# Shaping a nanobody against a Kurthia zopfii phosphoribohydrolase

The target is the enzyme cytokinin riboside 5'-monophosphate phosphoribohydrolase from Kurthia zopfii. The site is a largely helical patch near its C-terminus, where acidic side chains mingle with hydrophobic ones.

Target sequence: MKFLEACILKSIAVFCGSRFGVNPLFKVKAVELGKKLAENNITLIYGGANVGIMGLIADTVLAEGGKVIGVMPKSLEEREITHENLSELYIVDTMHERKQKMMDLSDGFIVYPGGIGTMEEYFEVFTWNMIGIIDKPCVLLNIEDYYTNLGKFLEQMCEEGFLNEAAFDKSILTDSIDEAIKIVTK

Starting nanobody: DVQLVESGGGSVQAGGSLRLSCAASGKTPRIRVMGWFRQAPGKEREGVAAGTMRFGRTYYADSVKGRFTVSLDNAENTVYLQMNSLKPEDTALYYCAARLTLPKGPLAPEEYDYWGQGTQVTVSS

Predicted complex (target, then binder):
């Protein structure tokens, strides 16, 4: 029997960029996401950097009294400025170990608008869910239709026979932060 | 039960325009594609246009490209067909159809699960 305490404390990875992007709404929505993570007692798992959207989300969660865990590879310390005030910081040797550690620490994933590295992280989690290595919710946060063309490309994969409907249905997109949090926390 | 209800058919002179609409109602499973098919007397039913409900990819028969436009309203489970520059050879019974699958053959009638009763389009010269 589950009690009120079984309102499970969750840890959610946010895959996002070290830049801000051009559209000012990316900053606004990042602040909103950070606040809602803290409000829901969700530990933020992220790349550990103090720059761009990564730094902004982390700073927001911390300012709201929430917990933030960073995972920073030694190979990127010179390129990404490590955040110095996190609740916990894991230093790993490689990008592969960073992704594996973030995945192990996280109950679910939110994919914020970002670049190629963000997409690599999304497709790794998507593939692992598709082949059954993990079973953890993953949501693309489709702010300002940023991921709509990715959705169309996934439909094209189905049309060409490279992706079946069961796998396609694991692609979850929403433009609502509240809905994204619901999905990744069940 | 899924019911597909077409509207907008009628008679028009060559060069004219018509707009068809079709809404799915009832207890529908997840519809992934809606489309338009047509059948002229003595001919087989052929695909005209279709679109994916979630992300809006569209497909057209070569004979209608540039003249017809399909559009979709996923929230209302509705598909539209704007038909411009109509020709006498466009005269046919037009059917709305829906399918539960994505994938190859977006204009293949055998891939569609639900069908409307059809609406007549007549283009006079």
């Amino acid at each position: 029997m589950k009690f009120l305490e079984a309102c499970i404390l969750k840890s959610i990875a946010v895959f996002c960029g070290s830049r801000f992007g051009v559209n000012p709404l990316f900053k606004v929505k990042a602040v909103e996401l950070g606040k809602k993570l803290a409000e829901n007692n969700i530990t933020l798992i992220y790349g550990g950097a103090n720059v761009g959207i990564m730094g902004l989300i982390a700073d927001t969660v911390l300012a709201e009294g929430g917990k933030v865990i960073g995972v920073m590879p030694k190979s990127l310390e010179e390129r990404e400025i490590t955040h110095e005030n996190l609740s916990e910081l894991y230093i790993v040797d490689t990008m592969h170990e960073r992704k594996q550690k973030m995945m192990d620490l996280s109950d679910g994933f939110i994919v914020y608008p970002g670049g190629i590295g963000t997409m690599e992280e999304y497709f790794e989690v998507f593939t692992w869910n598709m082949i059954g290595i993990i079973d953890k919710p993953c949501v693309l946060l489709n702010i300002e239709d940023y991921y709509t063309n990715l959705g169309k490309f996934l439909e094209q994969m189905c049309e060409e026979g490279f992706l079946n409907e069961a796998a396609f249905d694991k692609s979850i997109l929403t433009d609502s932060i509240d809905e994204a949090i619901k999905i990744v926390t069940k | 039960d899924v019911q597909l209800v077409e509207s907008g058919g009628g008679s028009v002179q060559a060069g004219g325009s018509l707009r068809l609409s079709c809404a799915a109602s009832g207890k529908t499973p997840r519809i992934r594609v809606m489309g338009w098919f047509r059948q002229a007397p003595g001919k087989e039913r052929e695909g005209v246009a279709a679109g994916t409900m979630r992300f809006g990819r569209t497909y057209y028969a070569d004979s209608v490209k540039g003249r017809f436009t399909v559009s979709l309203d996923n929230a209302e489970n509705t598909v539209y067909l704007q038909m411009n520059s109509l020709k006498p050879e466009d005269t046919a019974l037009y059917y709305c159809a829906a399918r539960l699958t994505l994938p190859k053959g977006p204009l293949a009638p055998e891939e569609y699960d639900y069908w409307g009763q059809g609406t007549q389009v007549t283009v006079s010269s």

However plausible they look, all structures and binding effects here are computed predictions, not measurements. Numbering runs sequentially along each chain, without an antibody scheme. The nanobody has 125 residues, so every higher number belongs to the target.

Each mutant is built on and compared with the baseline, the best design so far. Its replacements carry forward only if it becomes the new baseline.

## The middle of CDR2

What is the verdict on the binder's arginine 54 to histidine: tighter, looser or the same?

Result: Far looser, by prediction. Arg54 lies against target Phe168 and hydrogen-bonds to the backbone and side chain of Ser171. Histidine may be too short to do likewise, but the mutant cannot be placed reliably, so its contacts are unknown.

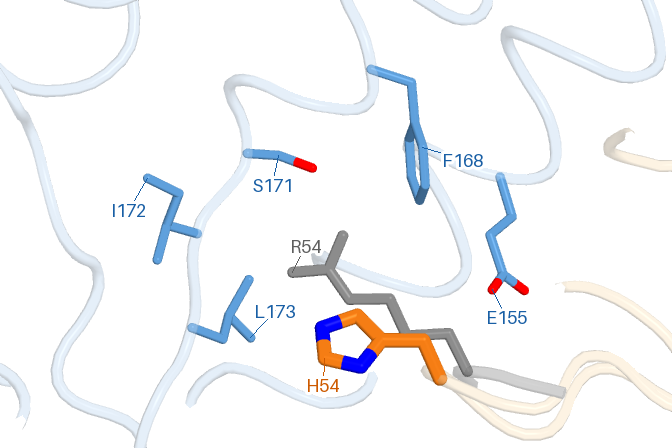
Arginine 54 to histidine, with the old side chain gray, the new one orange, and target residues including Phe168 and Ser171 blue. The close-ups each come from a single predicted structure, whose polar contacts are dashed; the text counts only contacts that most of the models share.

How does a mutant with phenylalanine 55 to lysine and glycine 56 to alanine fare against the baseline?

Result: It is predicted to fare much worse. The binder's Phe55 nestles among target Gly151, Lys152, Glu155, Phe168 and Leu173, whereas Gly56 only grazes Glu155. No dependable arrangement emerges for the mutant. Putting a charge in the ring's partly hydrophobic seat is a likely cost, though the replacements are not tested separately.

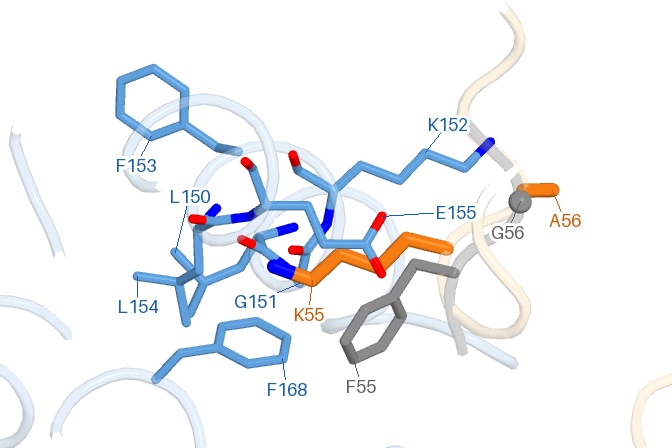
Phenylalanine 55 to lysine and glycine 56 to alanine, overlaid on the baseline's pose near target Gly151, Lys152, Glu155 and Phe168.

## CDR3 and the start of CDR2

Threonine 101 to serine: keep or toss?

Result: Either, as predicted binding is about the same. Both side chains merely brush target Glu165, which suggests that threonine's methyl group adds little. The baseline retains Thr101.

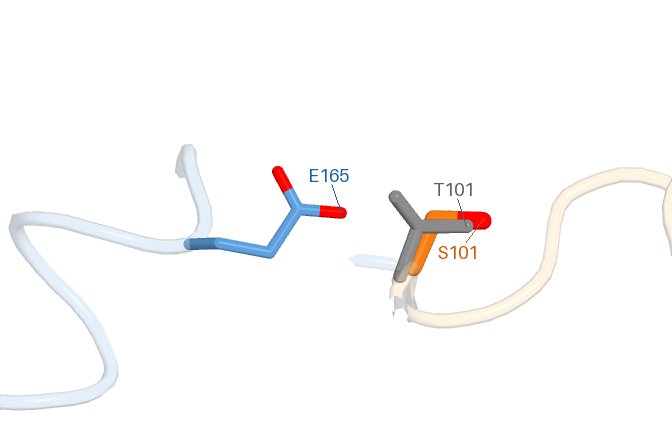
Threonine 101 to serine beside target Glu165.

Does lysine 104 to glycine make a stronger binder than the baseline?

Result: Yes, it is predicted to be stronger, and it becomes the baseline. Lys104 hardly reaches target Cys158 and Glu159, and glycine only skims Glu159. The gains appear elsewhere: binder Arg32 adds a salt bridge to Glu165, and Leu102 settles against Glu155 and Glu159. A small, flexible residue may let the loop seat its neighbours better.

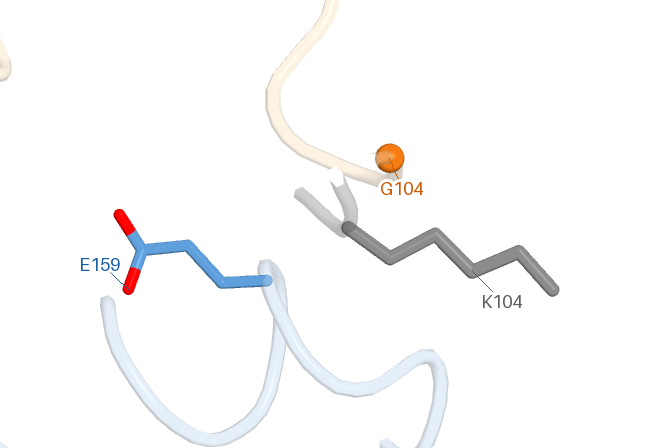
Lysine 104 to glycine beside target Glu159.

How would you rate threonine 52 to asparagine together with proline 103 to leucine?

Result: Harmful to predicted binding. Asn52 preserves threonine's hydrogen bond and packing with target Glu155 and adds a hydrogen bond to Glu159, while binder Gly104 gains a backbone bond to Glu159. However, Leu103 exchanges proline's packing on Glu165 for glancing contacts, Arg57 loses its packing on Glu155, and Leu102 eases off Glu155 and Glu159. The lost packing may outweigh the new bonds, but neither replacement can be blamed alone.

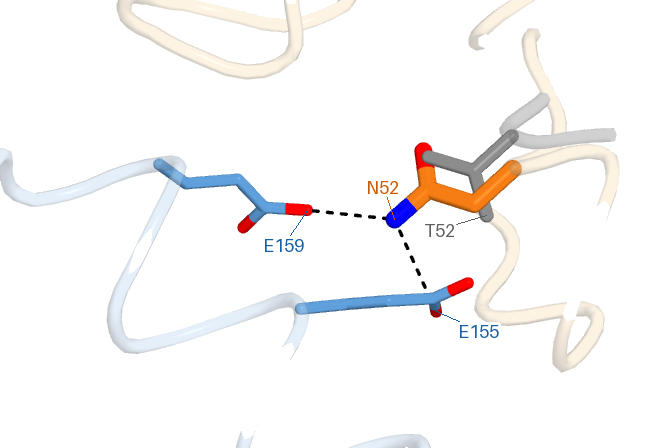
Threonine 52 to asparagine with target Glu155 and Glu159.

Do leucine 102 to tryptophan and proline 103 to serine improve complementarity?

Result: No, modelled binding worsens. Tryptophan still rests on target Cys158, Glu159 and Phe168 and also meets Glu165, but it lacks leucine's packing on Glu155 and backbone hydrogen bond to Glu165. Ser103 makes no lasting contact, and binder Arg32 loses its bridge to Glu165. Extra bulk, the loss of proline's stiffness, or both may unsettle the loop.

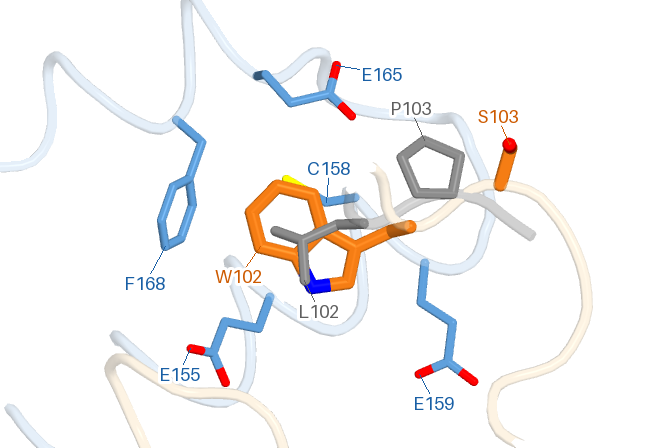
Leucine 102 to tryptophan and proline 103 to serine near target Cys158, Glu159, Glu165 and Phe168.

## Around target Glu165 and Asp169

Is binding tighter, looser or the same with arginine 30 to glycine and glycine 56 to glutamate?

Result: About the same in the prediction, so the baseline stands. The salt bridge from Arg30, in CDR1, to target Asp169 disappears, and neither new residue holds a contact. That bridge seems dispensable, perhaps because binder Arg32 also pairs with Asp169.

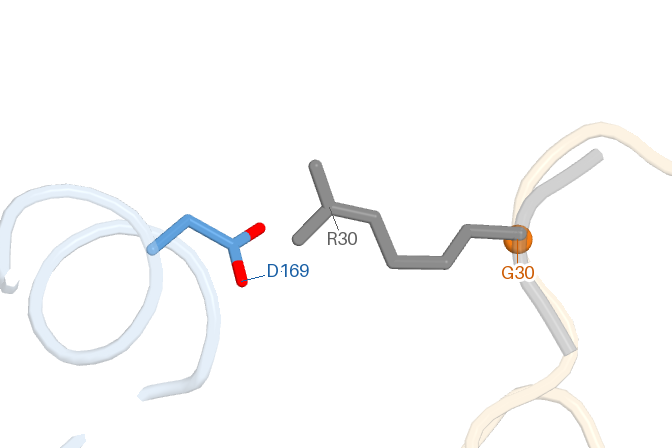
Arginine 30 to glycine beside target Asp169.

How does arginine 32 to methionine, also in CDR1, fare against the baseline?

Result: It is computed to fare far worse. Arg32 leans on target Glu165 and forms salt bridges with it and Asp169. Methionine is long but uncharged, so it probably leaves these acids without an important partner. The mutant's position is too uncertain to read new contacts from.

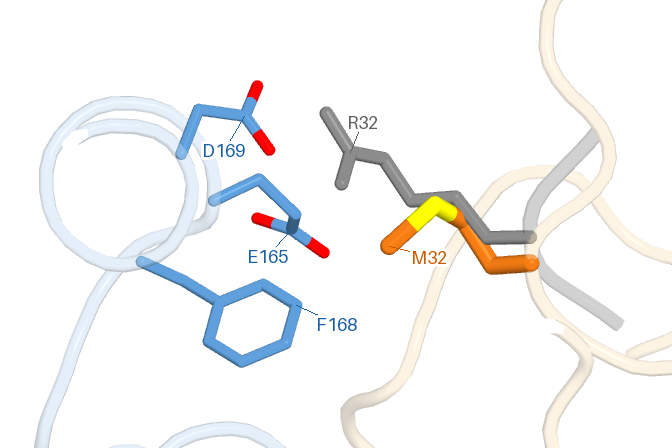
Arginine 32 to methionine near target Glu165, Phe168 and Asp169.

Proline 103 to lysine: keep or toss?

Result: Keep; predicted binding improves, and this is the new baseline. Where proline rests on target Glu165, lysine lies against Gly161. Binder Gly104 gains a backbone-to-backbone hydrogen bond with Glu159, and Arg57 bonds to Gln156. In exchange, Arg32 gives up its bridge to Glu165, and Leu102 its packing on Glu155 and Glu159. A freer backbone and a positive charge may suit this acidic surface, although Lys103 forms no salt bridge.

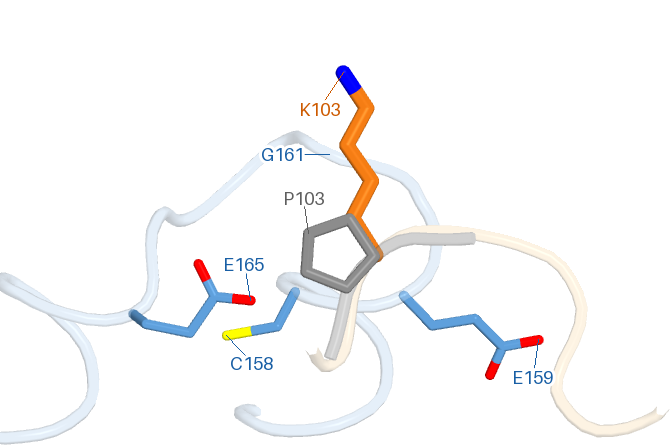
Proline 103 to lysine near target Cys158, Glu159, Gly161 and Glu165.

Is the arginine 32 to phenylalanine mutant a stronger binder than this baseline?

Result: No, it is expected to be weaker. The ring lies against target Glu165, Phe168 and Asp169, but the salt bridge to Asp169 is gone, as is binder Arg57's hydrogen bond to Gln156. Taken with methionine, this suggests that hydrophobic contact cannot fully replace the charge here.

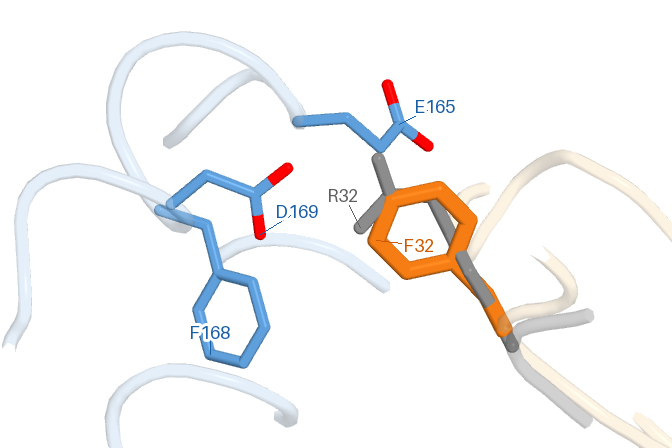
Arginine 32 to phenylalanine near target Glu165, Phe168 and Asp169.

## CDR2 and CDR3 along the target helices

How would you rate threonine 101 to valine with glycine 104 to lysine?

Result: Harmful, according to the prediction. Valine, like threonine, scarcely meets target Glu165. Lys104 makes a salt bridge with Glu160 but loses glycine's backbone bond to Glu159, while binder Lys103 leaves Gly161 and Arg57 loses its bond to Gln156. This fits the earlier preference for glycine at 104, though valine may share the cost.

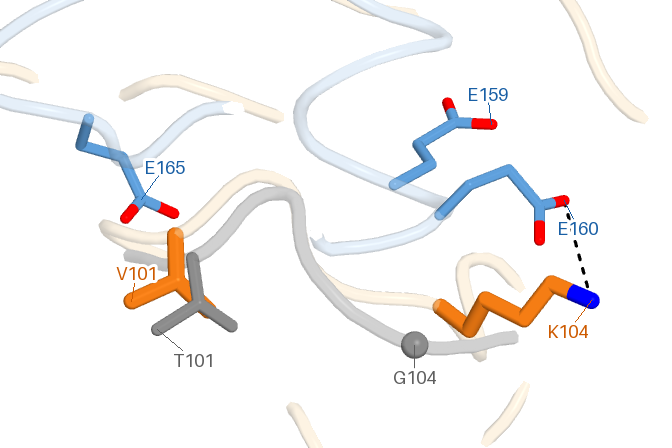
Threonine 101 to valine and glycine 104 to lysine near target Glu159, Glu160 and Glu165.

Does phenylalanine 55 to asparagine improve the fit to the target?

Result: No, predicted binding worsens sharply. Asparagine keeps the contacts with target Gly151, Lys152 and Glu155 and even adds a hydrogen bond to Glu155, but it no longer reaches Phe168 or Leu173. Elsewhere, binder Arg57 comes off Lys152, and Lys103 gains a backbone bond to Glu165. The new polar bonds appear to be poor compensation for the ring's hydrophobic contact.

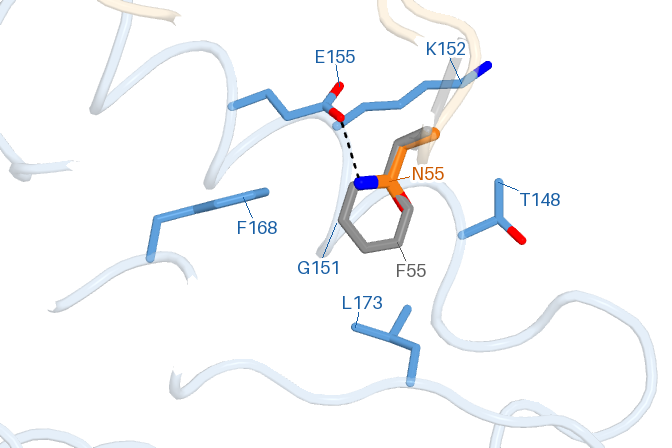
Phenylalanine 55 to asparagine among target Gly151, Lys152, Glu155, Phe168 and Leu173.

What is your verdict on arginine 57 to lysine: tighter, looser or the same?

Result: Much the same, as modelled, and Arg57 stays. Lysine still lies along target Lys152 and Gln156 but lacks arginine's packing on Glu155, hydrogen bond to Gln156 and salt bridge to Glu159. The contacts do not explain why these losses cost so little.

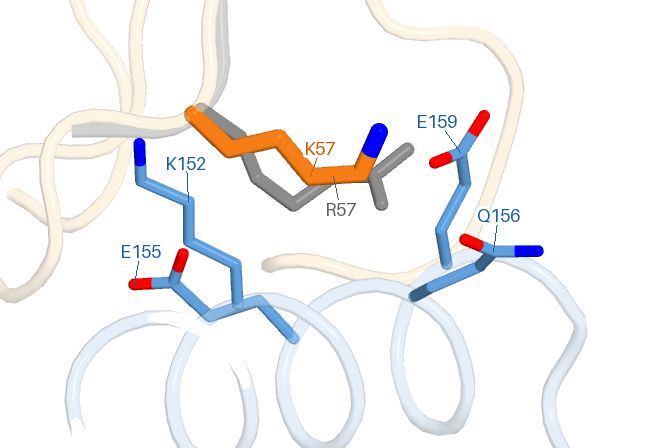
Arginine 57 to lysine near target Lys152, Glu155, Gln156 and Glu159.

How does arginine 54 to isoleucine compare with the baseline?

Result: It fares far worse in the prediction. Isoleucine only grazes target Glu155 and Phe168, and its side chain cannot hydrogen-bond to Ser171. As with histidine, the likely shortfall is arginine's combination of long reach and a polar tip.

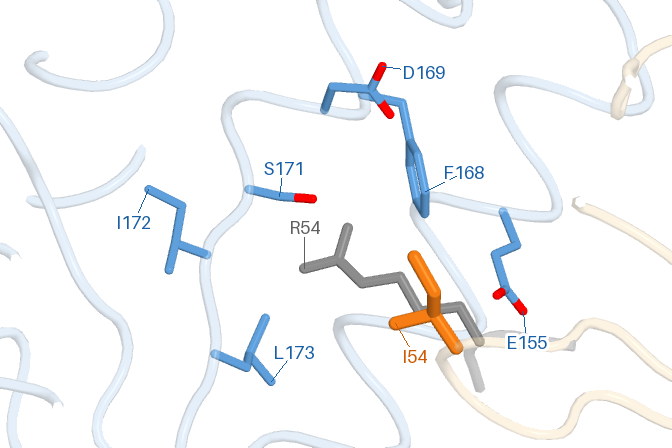
Arginine 54 to isoleucine near target Glu155, Phe168 and Ser171.

Threonine 101 to tyrosine: keep or toss?

Result: Toss; computed binding worsens. Either residue makes only glancing contact with target Glu165, so the contacts offer no explanation.

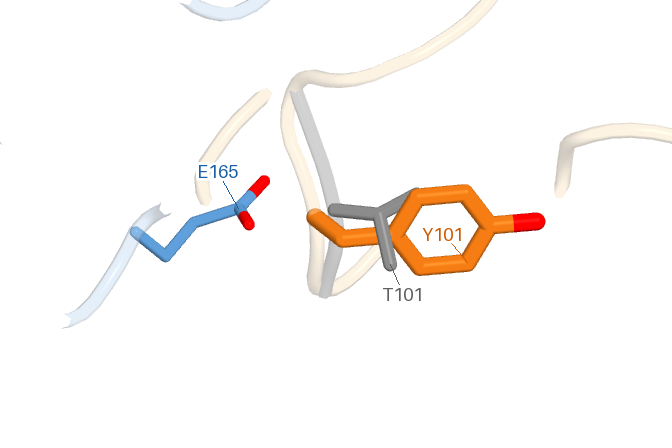
Threonine 101 to tyrosine beside target Glu165.

Do tyrosine 59 to lysine and proline 106 to tyrosine make a stronger binder?

Result: Yes, far stronger by prediction, and both enter the baseline. Tyr59's hydrogen bond and packing with target Glu159 give way to a salt bridge from Lys59. Tyr106 presses against the same glutamate, which proline hardly reaches. Binder Leu102 also gains packing on Glu165, while Arg57 loses its bond to Gln156. Offering Glu159 both an opposite charge and a ring to rest on plausibly explains the gain, but the credit belongs to the pair.

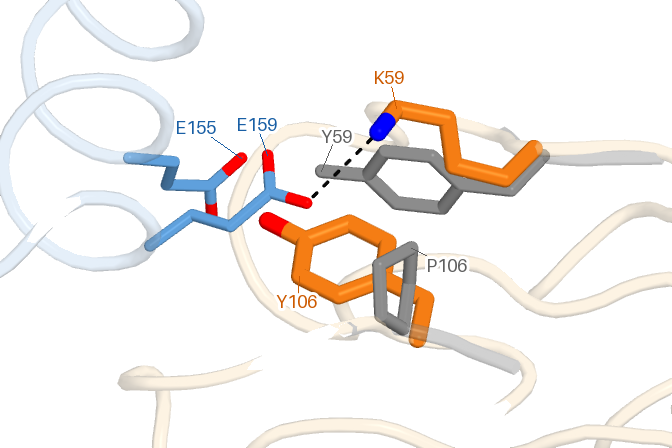
Tyrosine 59 to lysine and proline 106 to tyrosine with target Glu155 and Glu159.

Do arginine 54 to proline and phenylalanine 55 to leucine improve complementarity?

Result: No, predicted binding worsens. Pro54 keeps none of arginine's contacts with target Phe168 and Ser171. Leu55 still meets Gly151, Lys152 and Glu155, but misses Phe168 and Leu173 and loses the backbone hydrogen bond to Glu155. Either replacement could be responsible, and the contacts leave unclear why the drop is milder than for earlier mutants at these positions.

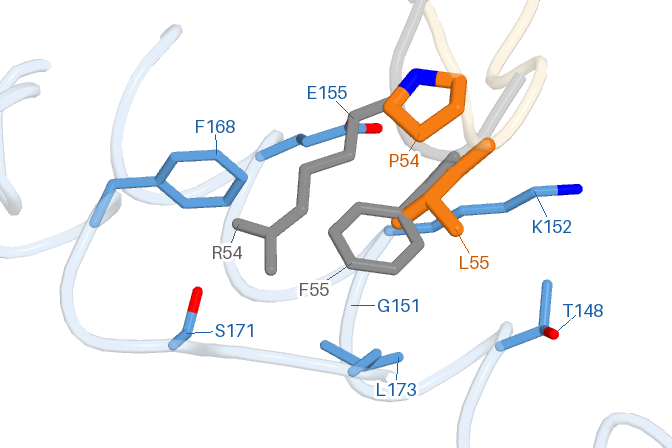
Arginine 54 to proline and phenylalanine 55 to leucine near target Glu155, Phe168, Ser171 and Leu173.

## The whole interface

The best design carries tyrosine 59 to lysine, proline 103 to lysine, lysine 104 to glycine and proline 106 to tyrosine. It is predicted to bind far better than the starting nanobody, and its interface is modelled with confidence.

Final sequence: DVQLVESGGGSVQAGGSLRLSCAASGKTPRIRVMGWFRQAPGKEREGVAAGTMRFGRTKYADSVKGRFTVSLDNAENTVYLQMNSLKPEDTALYYCAARLTLKGGYLAPEEYDYWGQGTQVTVSS

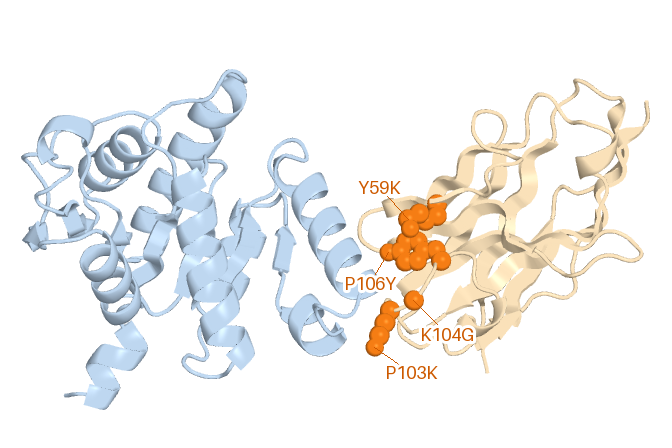
The final complex, with the target pale blue, the binder pale orange, and side chains that differ from the start as orange spheres.

The predictions favor a binder anchored by an aromatic Phe55 reaching target Phe168 and Leu173, a long, hydrogen-bonding Arg54 reaching Ser171, and a positive Arg32 paired with Asp169. Around target Glu159, they favor a positive Lys59 together with an aromatic Tyr106, plus a flexible Gly104 next to Lys103. Thr52 and Leu102 supply supporting contacts, though neither is tested alone. The binder's positions 30 and 56 appear more forgiving, as do lysine at 57 and serine at 101.

The changes to avoid are shorter side chains at 54, polar ones at 55, hydrophobic ones at 32, tyrosine at 101 and lysine at 104. In these predictions, an added hydrogen bond or salt bridge is no guarantee of improvement, so weigh each against the packing and backbone contacts it displaces.